# Editing an antibody against an anti-sigma factor antagonist

A glycine sits partway along one helix of this target, leaving a gap where its neighbors have side chains. The protein is an anti-sigma factor antagonist from unclassified Candidatus Rokubacteria, possibly a single domain of it, and the binder is an antibody Fv. All structures and binding effects described here are computed, not measured.

Target: MEIAVRRESSLIIVDMAGEIDVNAVARIRDTLGDLTKAASPQIVVNLTGATYIDSSGLGILMAARREALKGGGRLALCGMTKDVRMVLELTRLNKFFEIYDDEATARARFT

Starting antibody: VH: EVQLVESGGGLVQPGGSLRLSCAASGFTSIFRYVSWVRQAPGKGLEWVATINLRSGSTYYLDSVKGRFTISRDSSKNTLYLQMNSLRAEDTAVYYCAPGLGFPFSYWGQGTLVTVSS VL: DIQMTQSPSSLSASVGDRVTITCKASQNIYLNTAWYQQKPGKAPKTLIYLAENLFTGVPSRFSGSGSGTDFTLTISSLQPEDFATYFCLQTYSYPLTFGQGTKVEIK

Computed backbone of the complex, before any changes:
């Protein structure tokens, strides 16, 4: 699992690639923990490279979203693959996130 | 409808071996992680092993590591647990438990393994 | 390894009672918990994942809450079919670990 942070003005884009599961928890926790402590954090998690996600990864993403909202910011998801989208829909966890089809659409809504 | 049928349990002496099978049917192509979970008679639940069906990566409870091997036969949609060097404390009902977005979403009915002299 | 400690180990209650079962993790596990029900002689069934989300087909009288280290399963109005043992699970790190179980008996 690979994670990269891109900073573009007031917007932070976090690219996640590979499997977002229990093995990824520590890296996601550490990366998003730092980002969500900023004032009014504006975060888009780009999932175009994600091949899988489960409750272990989703639990950390939901916690990060909560922290972003508490600080007056927001956290959204974009670019979900078919398999990732299916997991969120079958678990009904898609209802907790702002979700966009791609990064361009998400950027338009954050500005 | 997901259906899971475990088999291969039985009575075995300490130091012996058994191979458990889990035959899966239904919409099984959506599973990524599948696990064995066991329950000793009158006791709680204990995770034993997990396999990632895409990568083949495996994870084990420390007390079974080196003795148990989780594997799959992709041509038969079947999960296996090879259990070697069995001990009395391995006596349990063994469940096959695939995850859909979270561990152990579905459960088979289990197969009993008894290890005694 | 993360220890999950359930309370109580057993309880007796009447039909219609509100029942609360707690689970305490030995470290912060965020929302990464699940709850399972097991009736005598049967395989476990999934109730709740990610602390508070009901699995498909689970009656709405079941609810989950908590985050961090303290988690709760609640049955708002106990029914005769709820006589079972309940287990919590942490899904934060390997080895995945269950609580020791809580046996719920109907008076």
């Amino acid at each position: 699992m690979e994670i990269a942070v891109r900073r573009e003005s007031s917007l932070i884009i976090v690219d996640m690639a590979g499997e977002i599961d229990v093995n990824a928890v520590a890296r996601i926790r550490d990366t998003l923990g730092d980002l969500t402590k900023a004032a009014s954090p504006q975060i888009v998690v780009n999932l175009t490279g994600a091949t899988y996600i489960d409750s272990s990864g989703l639990g950390i993403l939901m916690a990060a979203r909560r922290e972003a909202l508490k600080g007056g910011g927001r956290l959204a998801l974009c670019g979900m693959t078919k398999d990732v989208r299916m997991v969120l829909e079958l678990t009904r966890l898609n209802k907790f996130f702002e979700i966009y089809d791609d990064e361009a659409t998400a950027r338009a809504r954050f500005t | 409808e997901v259906q899971l049928v475990e088999s291969g349990g039985g009575l075995v002496q300490p130091g012996g071996s058994l191979r458990l099978s889990c035959a899966a049917s239904g919409f099984t192509s959506i599973f990524r992680y599948v696990s064995w979970v066991r329950q000793a008679p009158g006791k709680g639940l204990e995770w034993v092993a997990t396999i990632n069906l895409r990568s083949g990566s495996t994870y084990y409870l420390d007390s079974v590591k080196g003795r148990f091997t989780i594997s799959r036969d992709s041509s038969k949609n079947t999960l296996y647990l090879q259990m070697n060097s069995l001990r009395a404390e391995d006596t349990a009902v063994y469940y096959c438990a695939p995850g859909l977005g979270f561990p152990f979403s579905y459960w088979g009915q289990g197969t009993l393994v008894t290890v005694s002299s | 390894d993360i220890q999950m400690t359930q309370s109580p180990s057993s309880l007796s209650a009447s039909v219609g009672d509100r029942v609360t079962i707690t689970c305490k993790a030995s470290q912060n596990i965020y929302l990464n918990t699940a709850w399972y029900q097991q009736k005598p002689g049967k395989a476990p069934k999934t109730l709740i994942y990610l602390a508070e989300n009901l699995f498909t087909g689970v009656p709405s009288r079941f609810s989950g809450s908590g985050s961090g280290t303290d988690f709760t399963l609640t049955i708002s109005s106990l029914q005769p079919e709820d006589f079972a043992t309940y287990f919590c699970l942490q899904t934060y790190s390997y080895p995945l670990t269950f609580g020791q179980g809580t046996k719920v008996e109907i008076k």

Numbering runs sequentially along each chain, and antibody residues are marked heavy or light. The glycine is target G59. Each trial edits the incumbent, the best design so far.

## Light Y49F

If we introduce light Y49F, does predicted binding go down? Yes, it drops. This framework tyrosine rests against target T91 and L93 and hydrogen-bonds to the backbone of the former. Phenylalanine keeps the packing but lacks the hydroxyl, so the missing bond probably explains the loss.

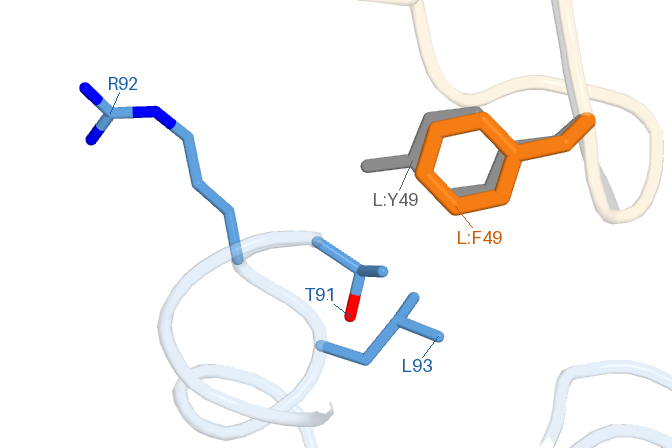
Light Y49F beside target T91, R92 and L93, with the old side chain gray, the new one orange and target residues blue. These views use one predicted model apiece and draw its polar contacts as dashes; the discussion ignores those that don't recur across predictions.

## Heavy I30V, light N53F and light T91H

Could these edits cost the binder some of its modelled grip? Yes, the grip loosens sharply. Heavy V30 adds target L90 to its contact with M86, light F53 settles against target M62, L93 and F96, and light H91 reaches target S55. Meanwhile, light Y49 loses target L93 and light L50 loses target S55. The contacts do not explain so large a fall.

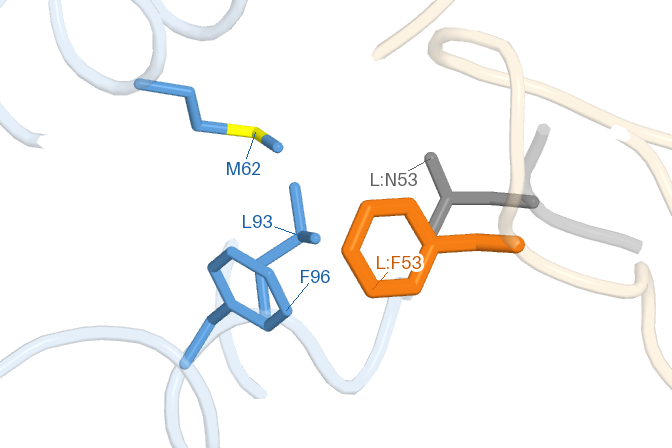
Light N53F with target M62, L93 and F96.

## Heavy P103L, light L31G and light Y49A

Is this variant predicted to bind more strongly? No, it appears to bind more weakly. Heavy L103 only grazes the target, while light G31 gives up target M62 and light A49 gives up target T91 and L93. Three hydrogen bonds elsewhere also vanish. Trimming two contacting side chains plausibly costs more than new contacts around target D83 repay.

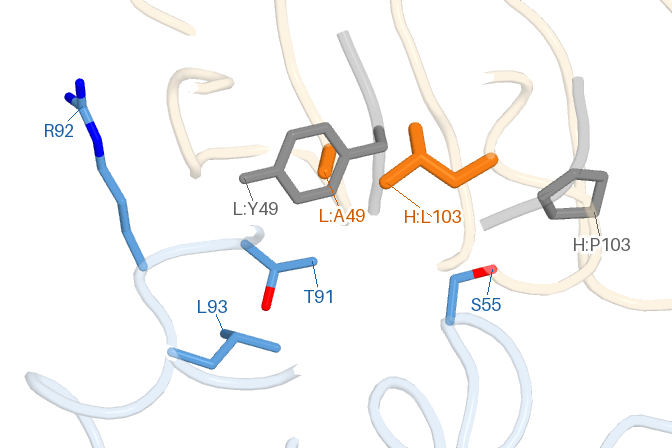
Light Y49A and heavy P103L with target S55, T91, R92 and L93.

## Light Y49F, L54Y and Y92E

Do these edits strengthen the computed hold on the target? No, binding gets much weaker. Light F49 again lacks its hydrogen bond, though light Y54 gains one through its backbone to target R92. Light E92 forms a salt bridge with target R29 but abandons target V25. An exposed charge pair may be poor compensation for lost packing.

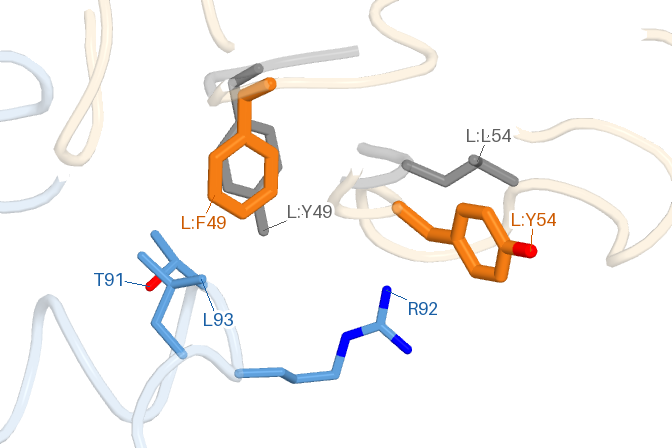
Light Y49F and L54Y with target T91, R92 and L93.

## Light Y94L

Does light Y94L show enhanced predicted affinity over the incumbent? Yes, enhanced. Both side chains at this CDR-L3 position lie against target V22. Compact, nonpolar leucine may suit the valine better, though the contacts alone do not show why. The edit joins the incumbent.

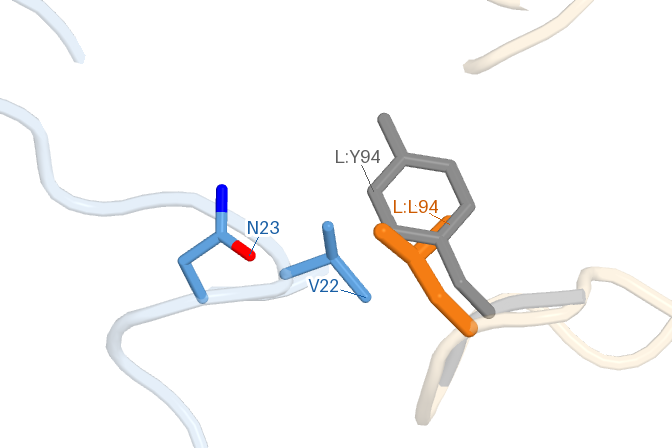
Light Y94L with target V22 and N23.

## Light L54D and S93L

With this pair, does modelled binding go down? Yes, steeply. Light D54 keeps the backbone bond to target R92 without forming a salt bridge, and light L93 merely brushes target V22 and V25. Elsewhere, contacts with target D21, S56 and G59 are lost, which may outweigh gains at target D83 and L90.

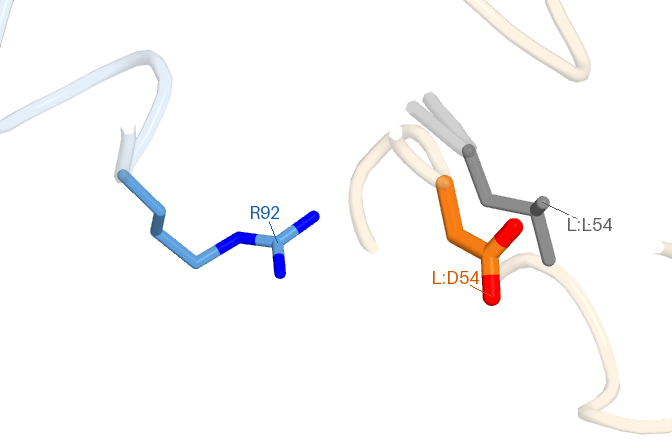
Light L54D with target R92.

## Light N32H and Y49W

Could these substitutions loosen the predicted grip? Yes, severely. Light N32 and Y49 hydrogen-bond to the backbone of target S56 and T91, respectively. With both enlarged, no reliable binding arrangement emerges, so crowding is only a guess.

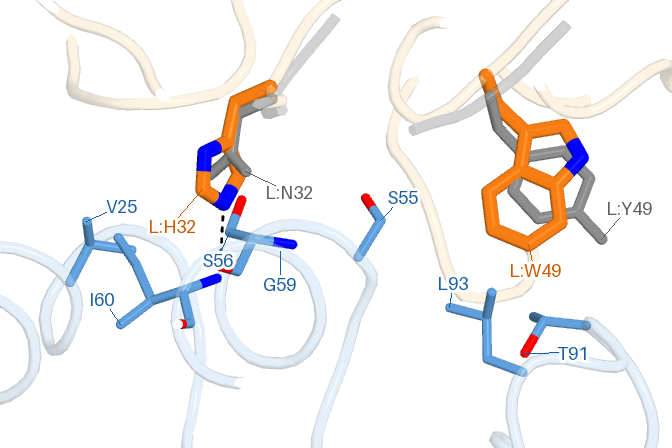
Light N32H and Y49W with target V25, S55, S56, G59, I60, T91 and L93.

## Light L31I and L54I

Is the double isoleucine variant expected to bind more strongly? No, it looks weaker. Light I31 keeps target M62 but trades R66 for G59, and light I54 loses the backbone bond to target R92. The salt bridge from light E52 to target R66 also breaks. Branching next to the backbone may unsettle these loops.

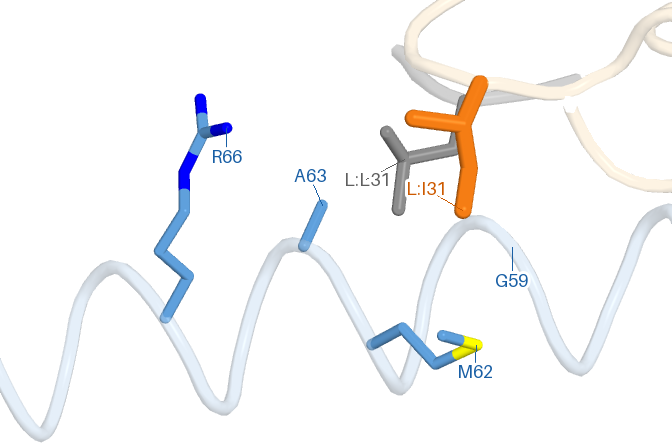
Light L31I with target G59, M62, A63 and R66.

## Light N32I and N53F

Does this pair strengthen the modelled hold? Yes, it strengthens binding. In CDR-L1, light I32 exchanges a hydrogen bond for packing against target S56, G59 and I60, covering the gap at the glycine. In CDR-L2, light F53 engages target M62, L93 and F96, where asparagine made only glancing contact.

Burying more nonpolar surface likely helps, although neither edit can claim the credit alone. Both are carried forward.

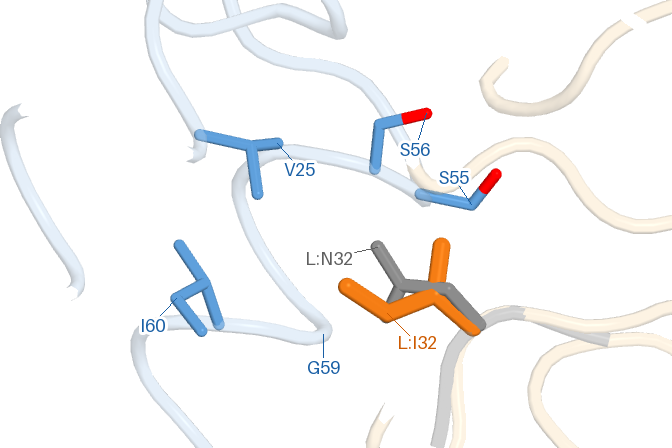
Light N32I with target V25, S55, S56, G59 and I60.

## Heavy Y59H, light I32F and light F53V

Does this variant have higher computed affinity than the incumbent? No, it is greatly diminished. Heavy H59 loses target N23, light F32 retains only target G59, and light V53 no longer reaches target M62. The antibody shifts, breaking bonds to target E19, D21 and T51. Poorer shape matching seems a likely cause.

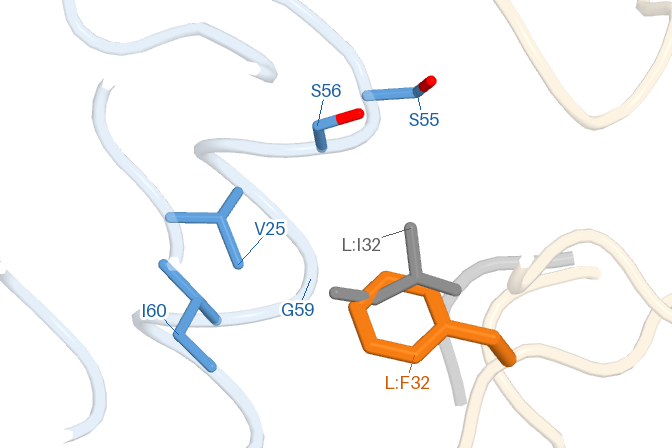
Light I32F with target V25, S55, S56, G59 and I60.

## Heavy Y33K, light T33L and light T91H

If we introduce these three, does predicted binding go down? No, it goes up. In CDR-H1, heavy K33 gives up target Y52 but turns a hydrogen bond with target D21 into a salt bridge, a natural role for lysine beside an acidic loop. Light H91 keeps its bonds to target S56 and adds packing on S55. Light L33 makes no lasting target contact.

All three enter the incumbent, their separate contributions unknown. Light T91H and N53F both appeared in a much weaker variant earlier, so a combination's result need not apply to each member.

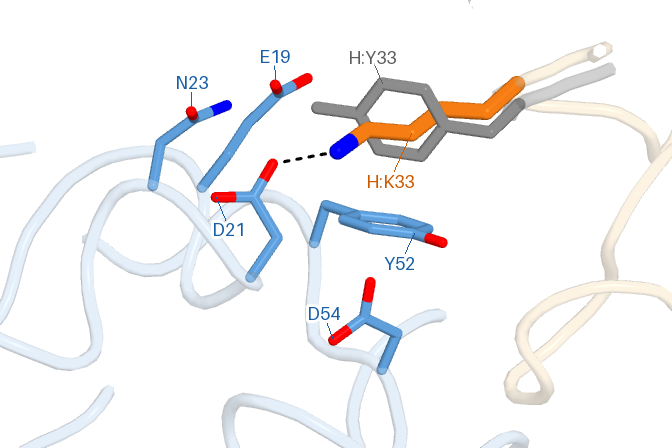
Heavy Y33K with target E19, D21, N23, Y52 and D54.

## Light L50Q

Could light L50Q cost some of the computed grip? Yes, the grip loosens. Glutamine gains a hydrogen bond to the backbone of target S55 and touches target L93, but leaves G59. Other packing on target T91 and A63 disappears. This spot seems to prefer nonpolar cover to an extra bond.

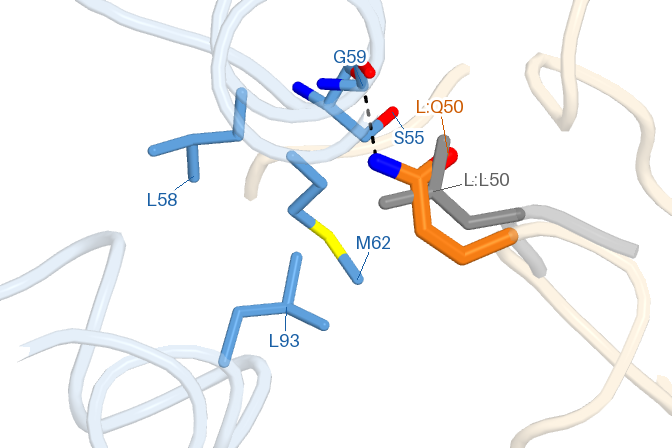
Light L50Q with target S55, L58, G59, M62 and L93.

## Heavy R54Y

Is heavy R54Y predicted to bind more strongly? No, it appears comparable. This CDR-H2 arginine only skims target E19 and T51, and tyrosine makes no consistent contact, so little seems at stake. The incumbent stays.

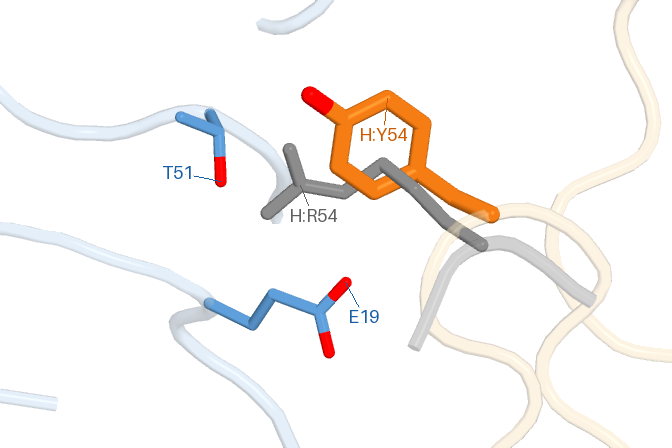
Heavy R54Y with target E19 and T51.

## Heavy R54F, light Y92D and light L94Q

Do these edits strengthen the modelled hold? No, binding gets weaker. Heavy F54 stays clear of the target, and light Q94 still meets target V22, now with a polar side chain. Light D92 loses both the packing on target V25 and the bond to R29. Despite its complementary charge, aspartate is probably too short to replace tyrosine.

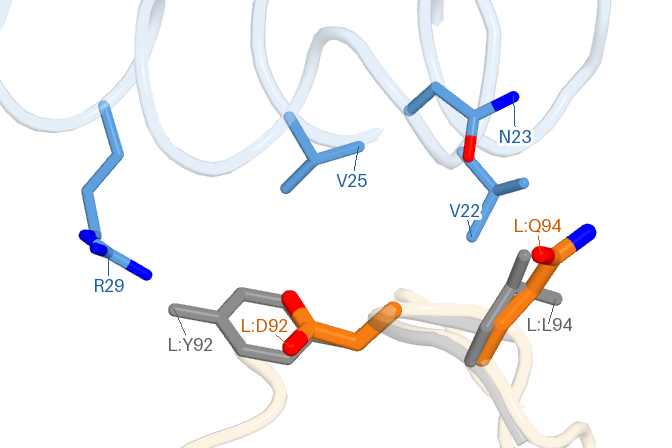
Light Y92D and L94Q with target V22, N23, V25 and R29.

## Heavy G101S and light I32F

Does this pair enhance predicted affinity over the incumbent? No, it falls dramatically, and the model finds no dependable placement for the antibody. In the incumbent, heavy G101 in CDR-H3 bonds through its backbone to target S55, while light I32 lies against the same helix. Either spot may lack room for more bulk.

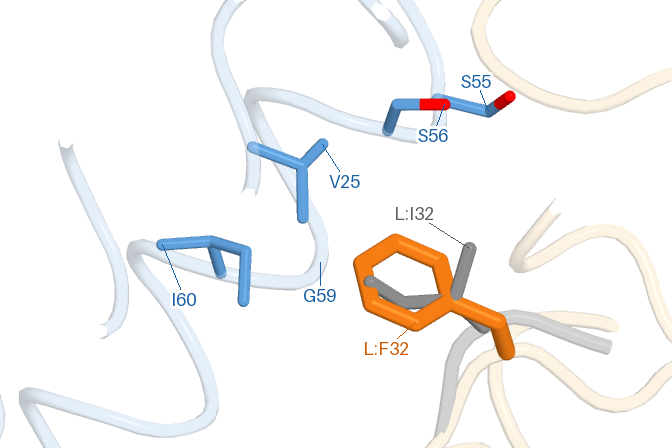
Light I32F with target V25, S55, S56, G59 and I60.

## The resulting design

The best design overall carries heavy Y33K and light N32I, T33L, N53F, T91H and Y94L. It is predicted to bind far better than the start, with a confidently modelled interface.

Final antibody: VH: EVQLVESGGGLVQPGGSLRLSCAASGFTSIFRKVSWVRQAPGKGLEWVATINLRSGSTYYLDSVKGRFTISRDSSKNTLYLQMNSLRAEDTAVYYCAPGLGFPFSYWGQGTLVTVSS VL: DIQMTQSPSSLSASVGDRVTITCKASQNIYLILAWYQQKPGKAPKTLIYLAEFLFTGVPSRFSGSGSGTDFTLTISSLQPEDFATYFCLQHYSLPLTFGQGTKVEIK

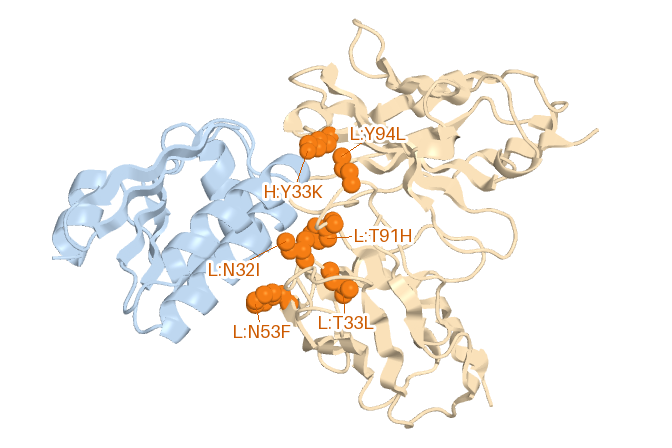
The whole final complex, with the target pale blue, the binder pale orange and side chains that differ from the start as orange spheres.

## What this target wants

The predictions favor nonpolar cover around target G59, supplied by light L31, I32 and L50, and an aromatic light F53 against target L93 and F96. Light Y49 needs its hydroxyl, light Y92 spans target V25 and R29, and leucine at light 94 suits target V22.

The favored polar contacts pair heavy R32 and K33 with target E19 and D21, heavy Y59 with target N23, and light E52 with target R66. Heavy G101 and light H91 hold target S55 and S56.

The same predictions argue against glutamine at light 50 and, less certainly because those edits came in groups, against rings at light 32, acids at light 92, replacing light L54 or enlarging heavy G101.